Varying an antibody against a DUF2188 protein

The target was a small DUF2188 domain-containing protein from Cytophagales bacteria. Its binding site combined one face of a helix, an exposed strand, the loop joining them and a second loop nearby.

Target sequence: MAQYQLVEKHTIEHHNEYYEVRTTQNDDQSKSLFFTTNEENLEEVAAAIVAEHLPGSKHWTVIPHRKDS

The binder was an antibody Fv with a heavy chain (HC) and a light chain (LC), starting from: VH: QVQLVESGGGVVRPGRSLRLSCAASGFTFSSYYMNWVRQAPGKGLEWVAYINIGGSTKYYRDSVKGRFTISRDDSKNTLYLQMNSLRTEDTAVYYCARSFEVSNGYDFGIVGFDVWGLGTTVTVSS VL: DIVMTQSPLSLSVTPGEPASISCRSSQSVLDSFGLNYLDWYLQKPGHSPQLLIYLASNRFSGVPDRFSGSGSGTEYTLKISRVEAEDVGVYYCMQDFTFKATFGQGTKLEIK

Predicted structure:
Amino acid sequence: MAQYQLVEKHTIEHHNEYYEVRTTQNDDQSKSLFFTTNEENLEEVAAAIVAEHLPGSKHWTVIPHRKDS
Amino acid sequence: QVQLVESGGGVVRPGRSLRLSCAASGFTFSSYYMNWVRQAPGKGLEWVAYINIGGSTKYYRDSVKGRFTISRDDSKNTLYLQMNSLRTEDTAVYYCARSFEVSNGYDFGIVGFDVWGLGTTVTVSS
Amino acid sequence: DIVMTQSPLSLSVTPGEPASISCRSSQSVLDSFGLNYLDWYLQKPGHSPQLLIYLASNRFSGVPDRFSGSGSGTEYTLKISRVEAEDVGVYYCMQDFTFKATFGQGTKLEIK
């Protein structure tokens, strides 16, 4: 079971490391969700996030974010 | 070793029901989007239904909507198609098909059907 | 629904010669990311379909390099550079631009 925690947009600045799942839509608008996870397989985690939270998406990218120290 | 095996086909009269099963092995079934595709005798391929990871989202071709229900039981590695109010035009070989999940490291997509079962035959005749 | 139209519907080829199959969609299956949601399948006599080409031009694992796909938007082509006896069967294009997939009518390929 893929484990993750969604990160609310207004709390992003409090995280030193997080990931973004970004979909592209046929209407030229992208949607993003932000998350943290301890799982090694980001591909599985992102697929689970898309299936549950972005069910109309057929294509997505995973973007790591790391805050400068 | 990746395998899909359908069962539950048969000969029934119009208006009756059948439930098809598709047993999956050799891969992590719970991580894949799944489909049913059918082929009437002597005809082409026709997509029937789709279910996502976790089963929260389902799509159907218009001609079966309201009569067919796709479902999955990840604990049994099994996909189902409940077919109610069967019609003669539902006569076909029914295939279970796994969605192809592609990756290039940063980009991921769900495109096409990379694993197909052997099919199970449904005949609806009066 | 997006209608997929194949031509020709039947093709008879001398072994070693090329073959070409066209597929036209009733609306574009190209997304804003530049992906063409168009696949090609082969169904050999007595067998289940098998994936040949995905996203218009990518060969699926194990598919010989004599198979190639091209096209964009509404027009797509599958080419076989040198037809072999094992290539007999029915070829289908399919779009899955949305999750509601549709197939072309099929093109039967036979050996002369």

All structures and binding effects described here were computed, and none was measured. Binder residues carry an HC or LC label, unlabelled residues belong to the target, and numbering runs sequentially along each chain.

In the starting model, the third HC loop lay alongside the target strand, with HC Tyr106, HC Phe108 and HC Ile110 making backbone hydrogen bonds to Val62, Trp60 and Lys58, respectively. The second HC loop met the helix, while LC residues gathered around Lys58 and His59. Each variant was built on the current lead, the best design up to that point, and compared with it.

Against the starting design, changing LC phenylalanine 33 to aspartate likely won on binding. The phenylalanine had rested against Thr24 and His59. Aspartate stayed against His59 and added a hydrogen bond to it, suggesting that the histidine's polar ring preferred a polar partner. HC Tyr106 also gained contact with Pro64. This variant became the current lead.

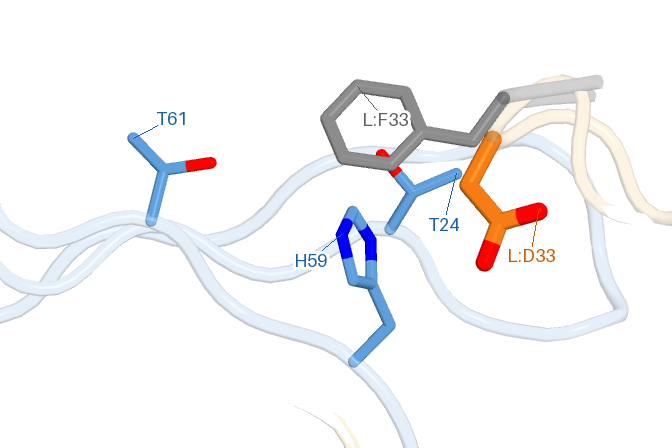
LC phenylalanine 33 (gray) to aspartate (orange), with target residues Thr24, His59 and Thr61 in blue. Each close-up shows one of several predicted models, with close polar atoms joined by dashes; the description keeps to bonds found in a majority of the models.

Substituting HC isoleucine 53 to phenylalanine along with LC aspartate 31 to asparagine was predicted to make binding far weaker. The isoleucine had sat against Ala47 and Ala51 on the helix, while the aspartate only grazed Gln25 and Asn26. The variant could not be placed reliably on the target, so neither substitution could be singled out, and both were dropped.

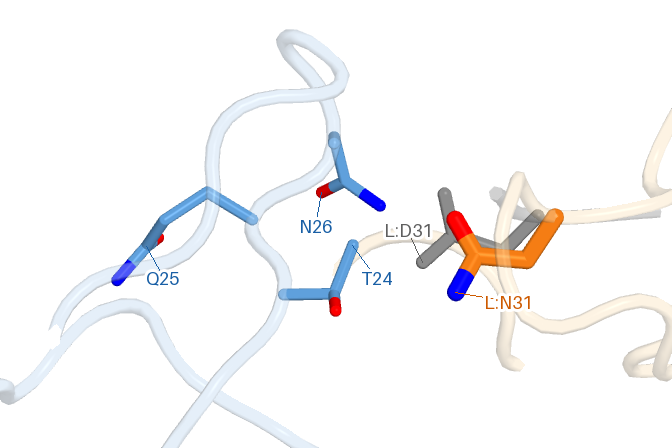
LC aspartate 31 to asparagine, overlaid on the earlier pose beside Thr24, Gln25 and Asn26.

The variant combining HC glycine 109 to alanine with LC phenylalanine 97 to isoleucine was expected to bind better. Glycine had only skimmed Lys58 and His59, whereas alanine settled against His59. At LC 97, old and new side chains alike just brushed Lys58. HC Tyr106 lost its Pro64 contact, and LC Asp96 lost some packing against Lys58. The new methyl group may have filled a small gap, but its effect was never isolated. Both substitutions were carried forward.

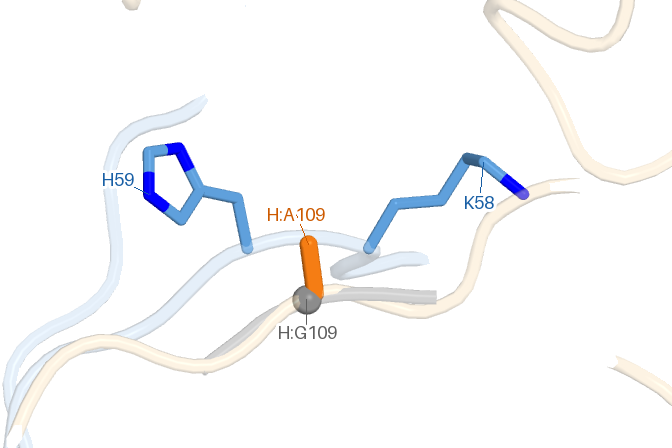
HC glycine 109 to alanine, with Lys58 and His59.

Against the current lead, HC isoleucine 53 to tryptophan plus HC isoleucine 110 to threonine likely lost by a wide margin. HC Ile53 had covered Ala47 and Ala51, and HC Ile110 had leaned on Trp60 while its backbone bonded to Lys58. No dependable model of the new complex emerged. Crowding at the helix and a poorer hydrophobic partner for Trp60 were both plausible causes.

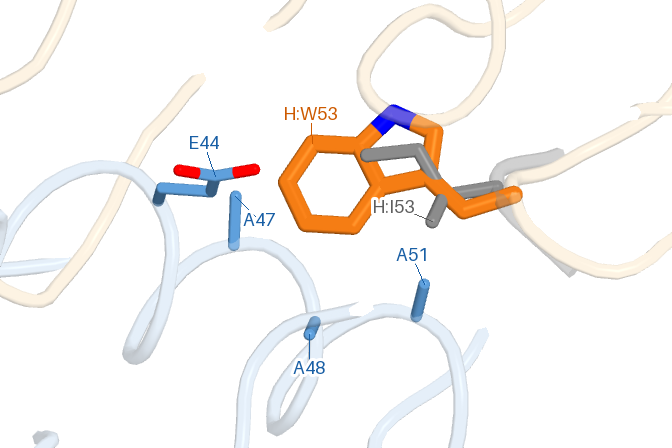
HC isoleucine 53 to tryptophan, overlaid on the earlier pose beside Glu44, Ala47, Ala48 and Ala51.

On the next prediction, HC serine 31 to isoleucine would make binding much weaker. The serine had hydrogen-bonded to Glu44 on the helix. The variant's position on the target was uncertain, but an isoleucine side chain cannot make that bond and is a poor neighbor for a charged carboxylate. Serine stayed.

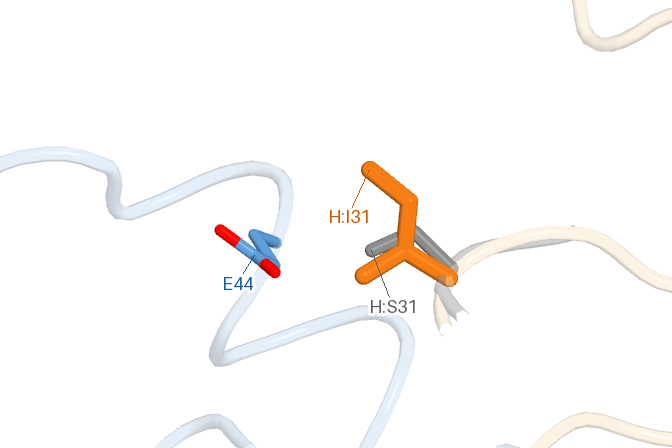
HC serine 31 to isoleucine, overlaid on the earlier pose beside Glu44.

With HC isoleucine 53 to phenylalanine on its own, the antibody was predicted to bind far worse. The ring kept isoleucine's contacts with Ala47 and Ala51 and even reached Ala48, so lost contact was not the explanation. Alanines leave a helix surface shallow, and a large, rigid ring may have fitted there less comfortably than a compact aliphatic group.

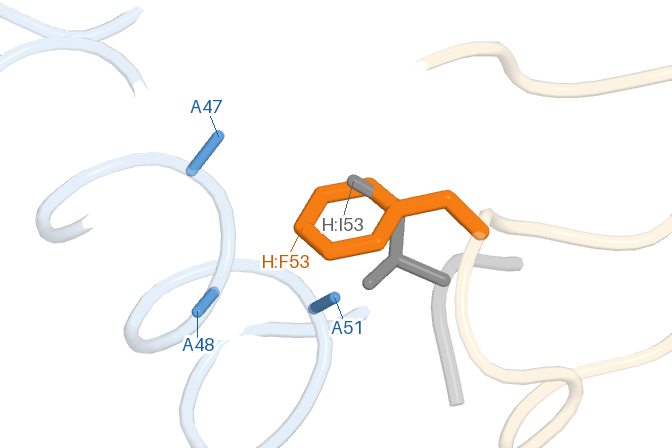
HC isoleucine 53 to phenylalanine, with Ala47, Ala48 and Ala51.

Pairing HC serine 31 to isoleucine with HC threonine 57 to arginine likely lost heavily to the current lead. Here the isoleucine lay against Glu44 without serine's hydrogen bond, and arginine touched Pro55 just as threonine had. The HC 31 substitution had already fared badly alone, so it could account for the result. Arginine did not rescue it, and its own effect remained unknown.

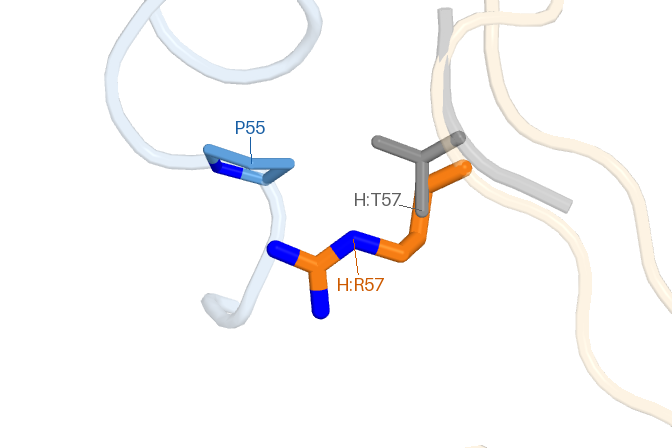
HC threonine 57 to arginine, with Pro55.

Changing HC tyrosine 33 to leucine together with HC aspartate 107 to leucine made computed binding far weaker. The tyrosine had made only glancing contact with Ala47, Val50 and Ala51. The aspartate had lain against His59 and Thr61, hydrogen-bonding to the histidine. Losing that bond was a reasonable suspect, but with paired substitutions and no trustworthy structure, the cause stayed open.

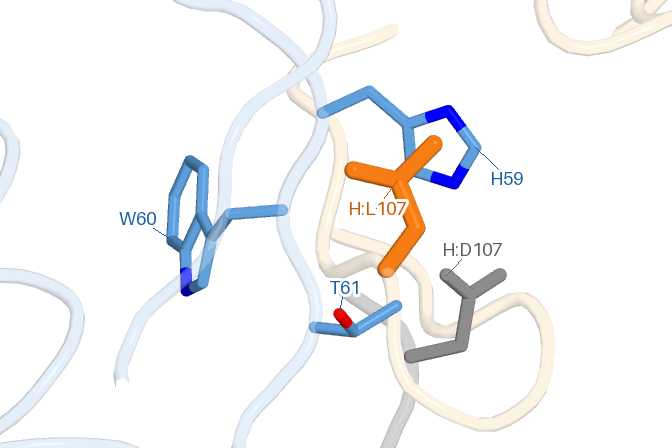
HC aspartate 107 to leucine, overlaid on the earlier pose beside His59, Trp60 and Thr61.

For HC asparagine 52 to leucine, the verdict was better predicted binding. Asparagine had touched Ala51 and hydrogen-bonded to its backbone. Leucine gave up that bond but spanned Ala51 and Pro55, while HC Tyr33 closed in on Ala51 and HC Tyr106 regained Pro64. Alanine and proline offer a nonpolar surface, and covering it was apparently worth more than the bond. This variant became the current lead.

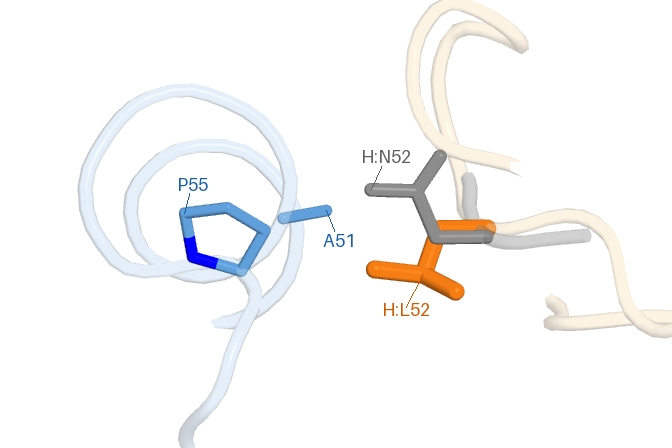
HC asparagine 52 to leucine, with Ala51 and Pro55.

Against that lead, HC leucine 52 to tryptophan with LC aspartate 31 to leucine likely lost badly on binding. Tryptophan added Gly56 to the Ala51 and Pro55 contacts, and the LC leucine reached Gln25 where aspartate had lacked a steady partner. But the antibody shifted, separating HC Tyr33 from Ala51, HC Ile53 from Ala48 and HC Thr57 from Pro55. Those losses clustered near the tryptophan, hinting at excess bulk, though the LC substitution may have contributed.

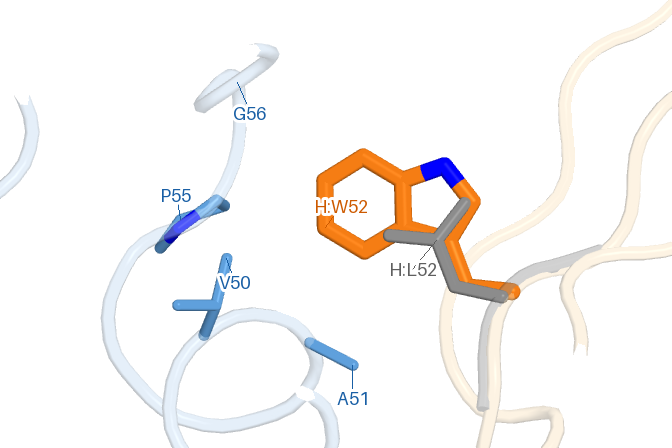
HC leucine 52 to tryptophan, with Val50, Ala51, Pro55 and Gly56.

HC serine 30 to arginine was predicted to make little difference to binding. Serine had scarcely reached Met1, whereas arginine formed a salt bridge with Glu44. Meanwhile, HC Tyr106 lost Pro64. A salt bridge can cost about as much in shed water and lost flexibility as it returns, which may have happened here. The substitution was not kept.

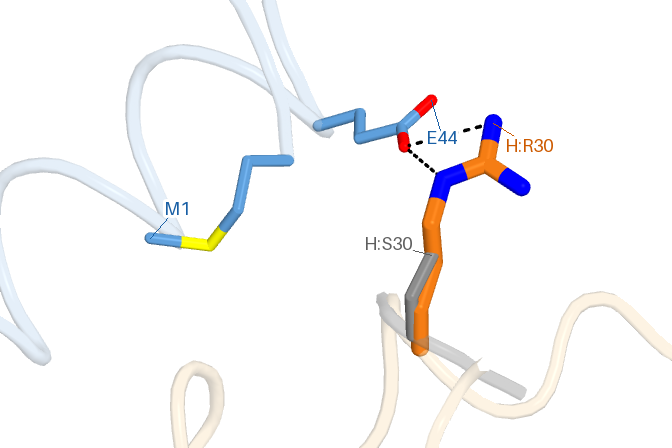
HC serine 30 to arginine, with Met1 and Glu44.

The LC serine 32 to arginine variant was expected to bind about as well as the current lead. Serine had no consistent target contact, and arginine only brushed the loop from Gln25 to Asp28, although LC Asp31 gained contact with Asn26. Bringing a positive charge loosely near acidic residues was seemingly not enough, and the lead was unchanged.

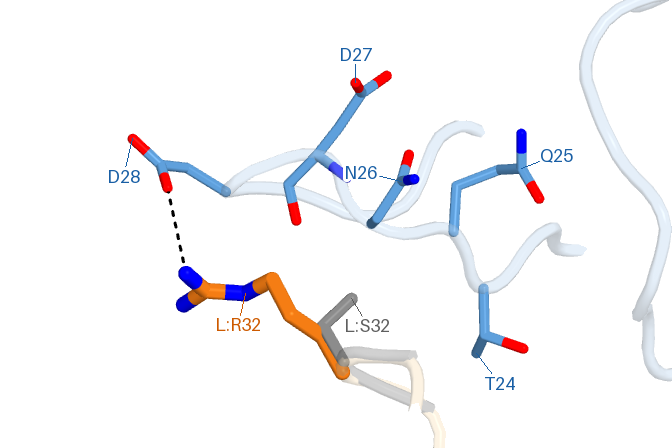
LC serine 32 to arginine, with the target loop from Thr24 to Asp28.

Against the current lead, HC tyrosine 33 to histidine likely tied on binding. Tyrosine had rested on Ala51, which the smaller ring hardly reached, and HC Tyr106 again lost Pro64. The tie suggested that neither contact carried much weight. Tyrosine was retained.

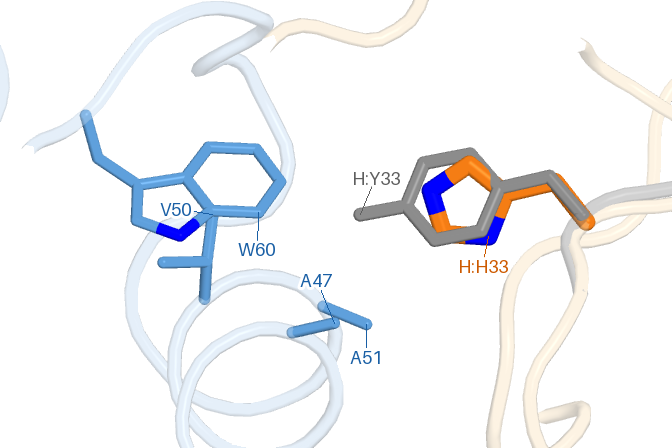
HC tyrosine 33 to histidine, with Ala47, Val50, Ala51 and Trp60.

LC tyrosine 37 to asparagine made modelled binding weaker. The tyrosine had lain against Lys58, while asparagine only skirted Lys58 and His59. LC Asp33 gained a hydrogen bond to Thr24, but HC Asp107 lost its bond to His59. Lysine has a long hydrocarbon stem, and the aromatic ring probably supported it in a way the short amide could not.

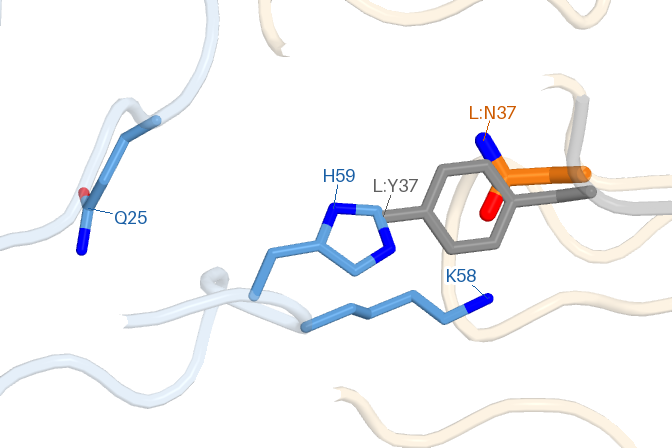
LC tyrosine 37 to asparagine, with Gln25, Lys58 and His59.

With HC glutamate 101 to leucine, the antibody was predicted to bind better. Glutamate had found no lasting partner, whereas leucine nestled against Glu43 and Trp60, where helix and strand meet. It plausibly helped both by covering the tryptophan and by removing a negative charge near Glu43. This variant became the current lead.

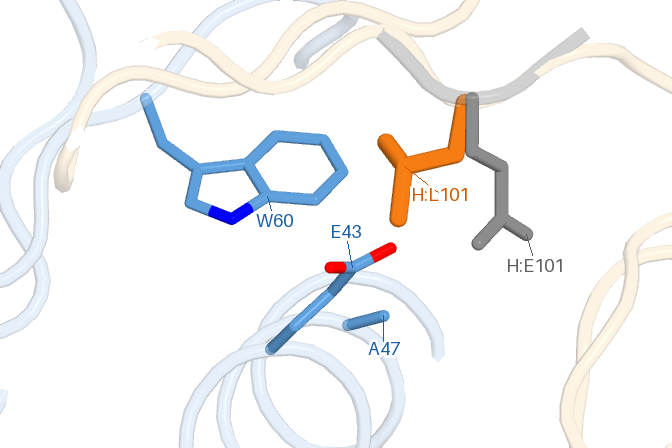
HC glutamate 101 to leucine, with Glu43, Ala47 and Trp60.

Against this lead, HC alanine 109 to glutamine likely came out even on binding. Glutamine kept alanine's contact with His59 and added a hydrogen bond, but the cost of ordering a longer polar side chain may have cancelled the gain. Alanine stayed.

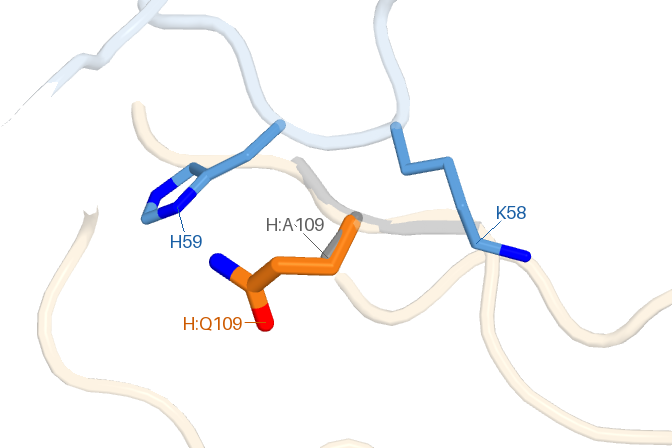
HC alanine 109 to glutamine, with Lys58 and His59.

The best design overall therefore carried HC asparagine 52 to leucine, HC glutamate 101 to leucine, HC glycine 109 to alanine, LC phenylalanine 33 to aspartate and LC phenylalanine 97 to isoleucine. It was predicted to bind far better than the start, and its interface was modelled with confidence.

Final sequence: VH: QVQLVESGGGVVRPGRSLRLSCAASGFTFSSYYMNWVRQAPGKGLEWVAYILIGGSTKYYRDSVKGRFTISRDDSKNTLYLQMNSLRTEDTAVYYCARSFLVSNGYDFAIVGFDVWGLGTTVTVSS VL: DIVMTQSPLSLSVTPGEPASISCRSSQSVLDSDGLNYLDWYLQKPGHSPQLLIYLASNRFSGVPDRFSGSGSGTEYTLKISRVEAEDVGVYYCMQDITFKATFGQGTKLEIK

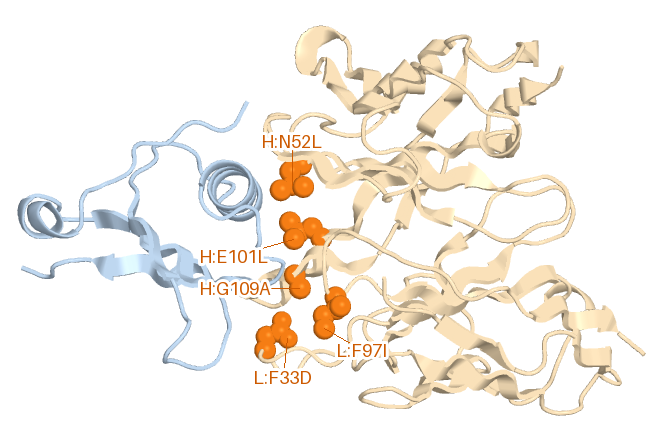
The whole final complex, with the target in pale blue, the binder in pale orange and side chains that differ from the start as orange spheres.

Taken together, the predictions favored a binder that paired its backbone with the target from Lys58 to Val62, through HC Tyr106, HC Phe108 and HC Ile110, and gave Trp60 hydrophobic neighbors, including HC Leu101. At His59 they favored a short hydrogen-bonding partner, shown most clearly by LC Asp33, with HC Asp107 alongside and either alanine or glutamine at HC 109. Lys58 was held by a salt bridge from LC Asp96 and by the rings of LC Tyr37 and LC Phe99. The nonpolar patch from Ala47 to Pro55 suited medium aliphatic side chains, HC Leu52 and HC Ile53, while Glu44 suited the small, polar HC Ser31.

The predictions argued against an aromatic ring at HC 53, a hydrophobic isoleucine at HC 31 and a short amide in place of LC Tyr37. Tryptophan at HC 52, leucine at HC 107 and threonine at HC 110 also looked risky, though each was seen only in a pair. Extra polar contacts from HC 30 or HC 109 brought no clear predicted gain, so matching a side chain's size and polarity to its patch of target appeared to matter more than simply adding contacts.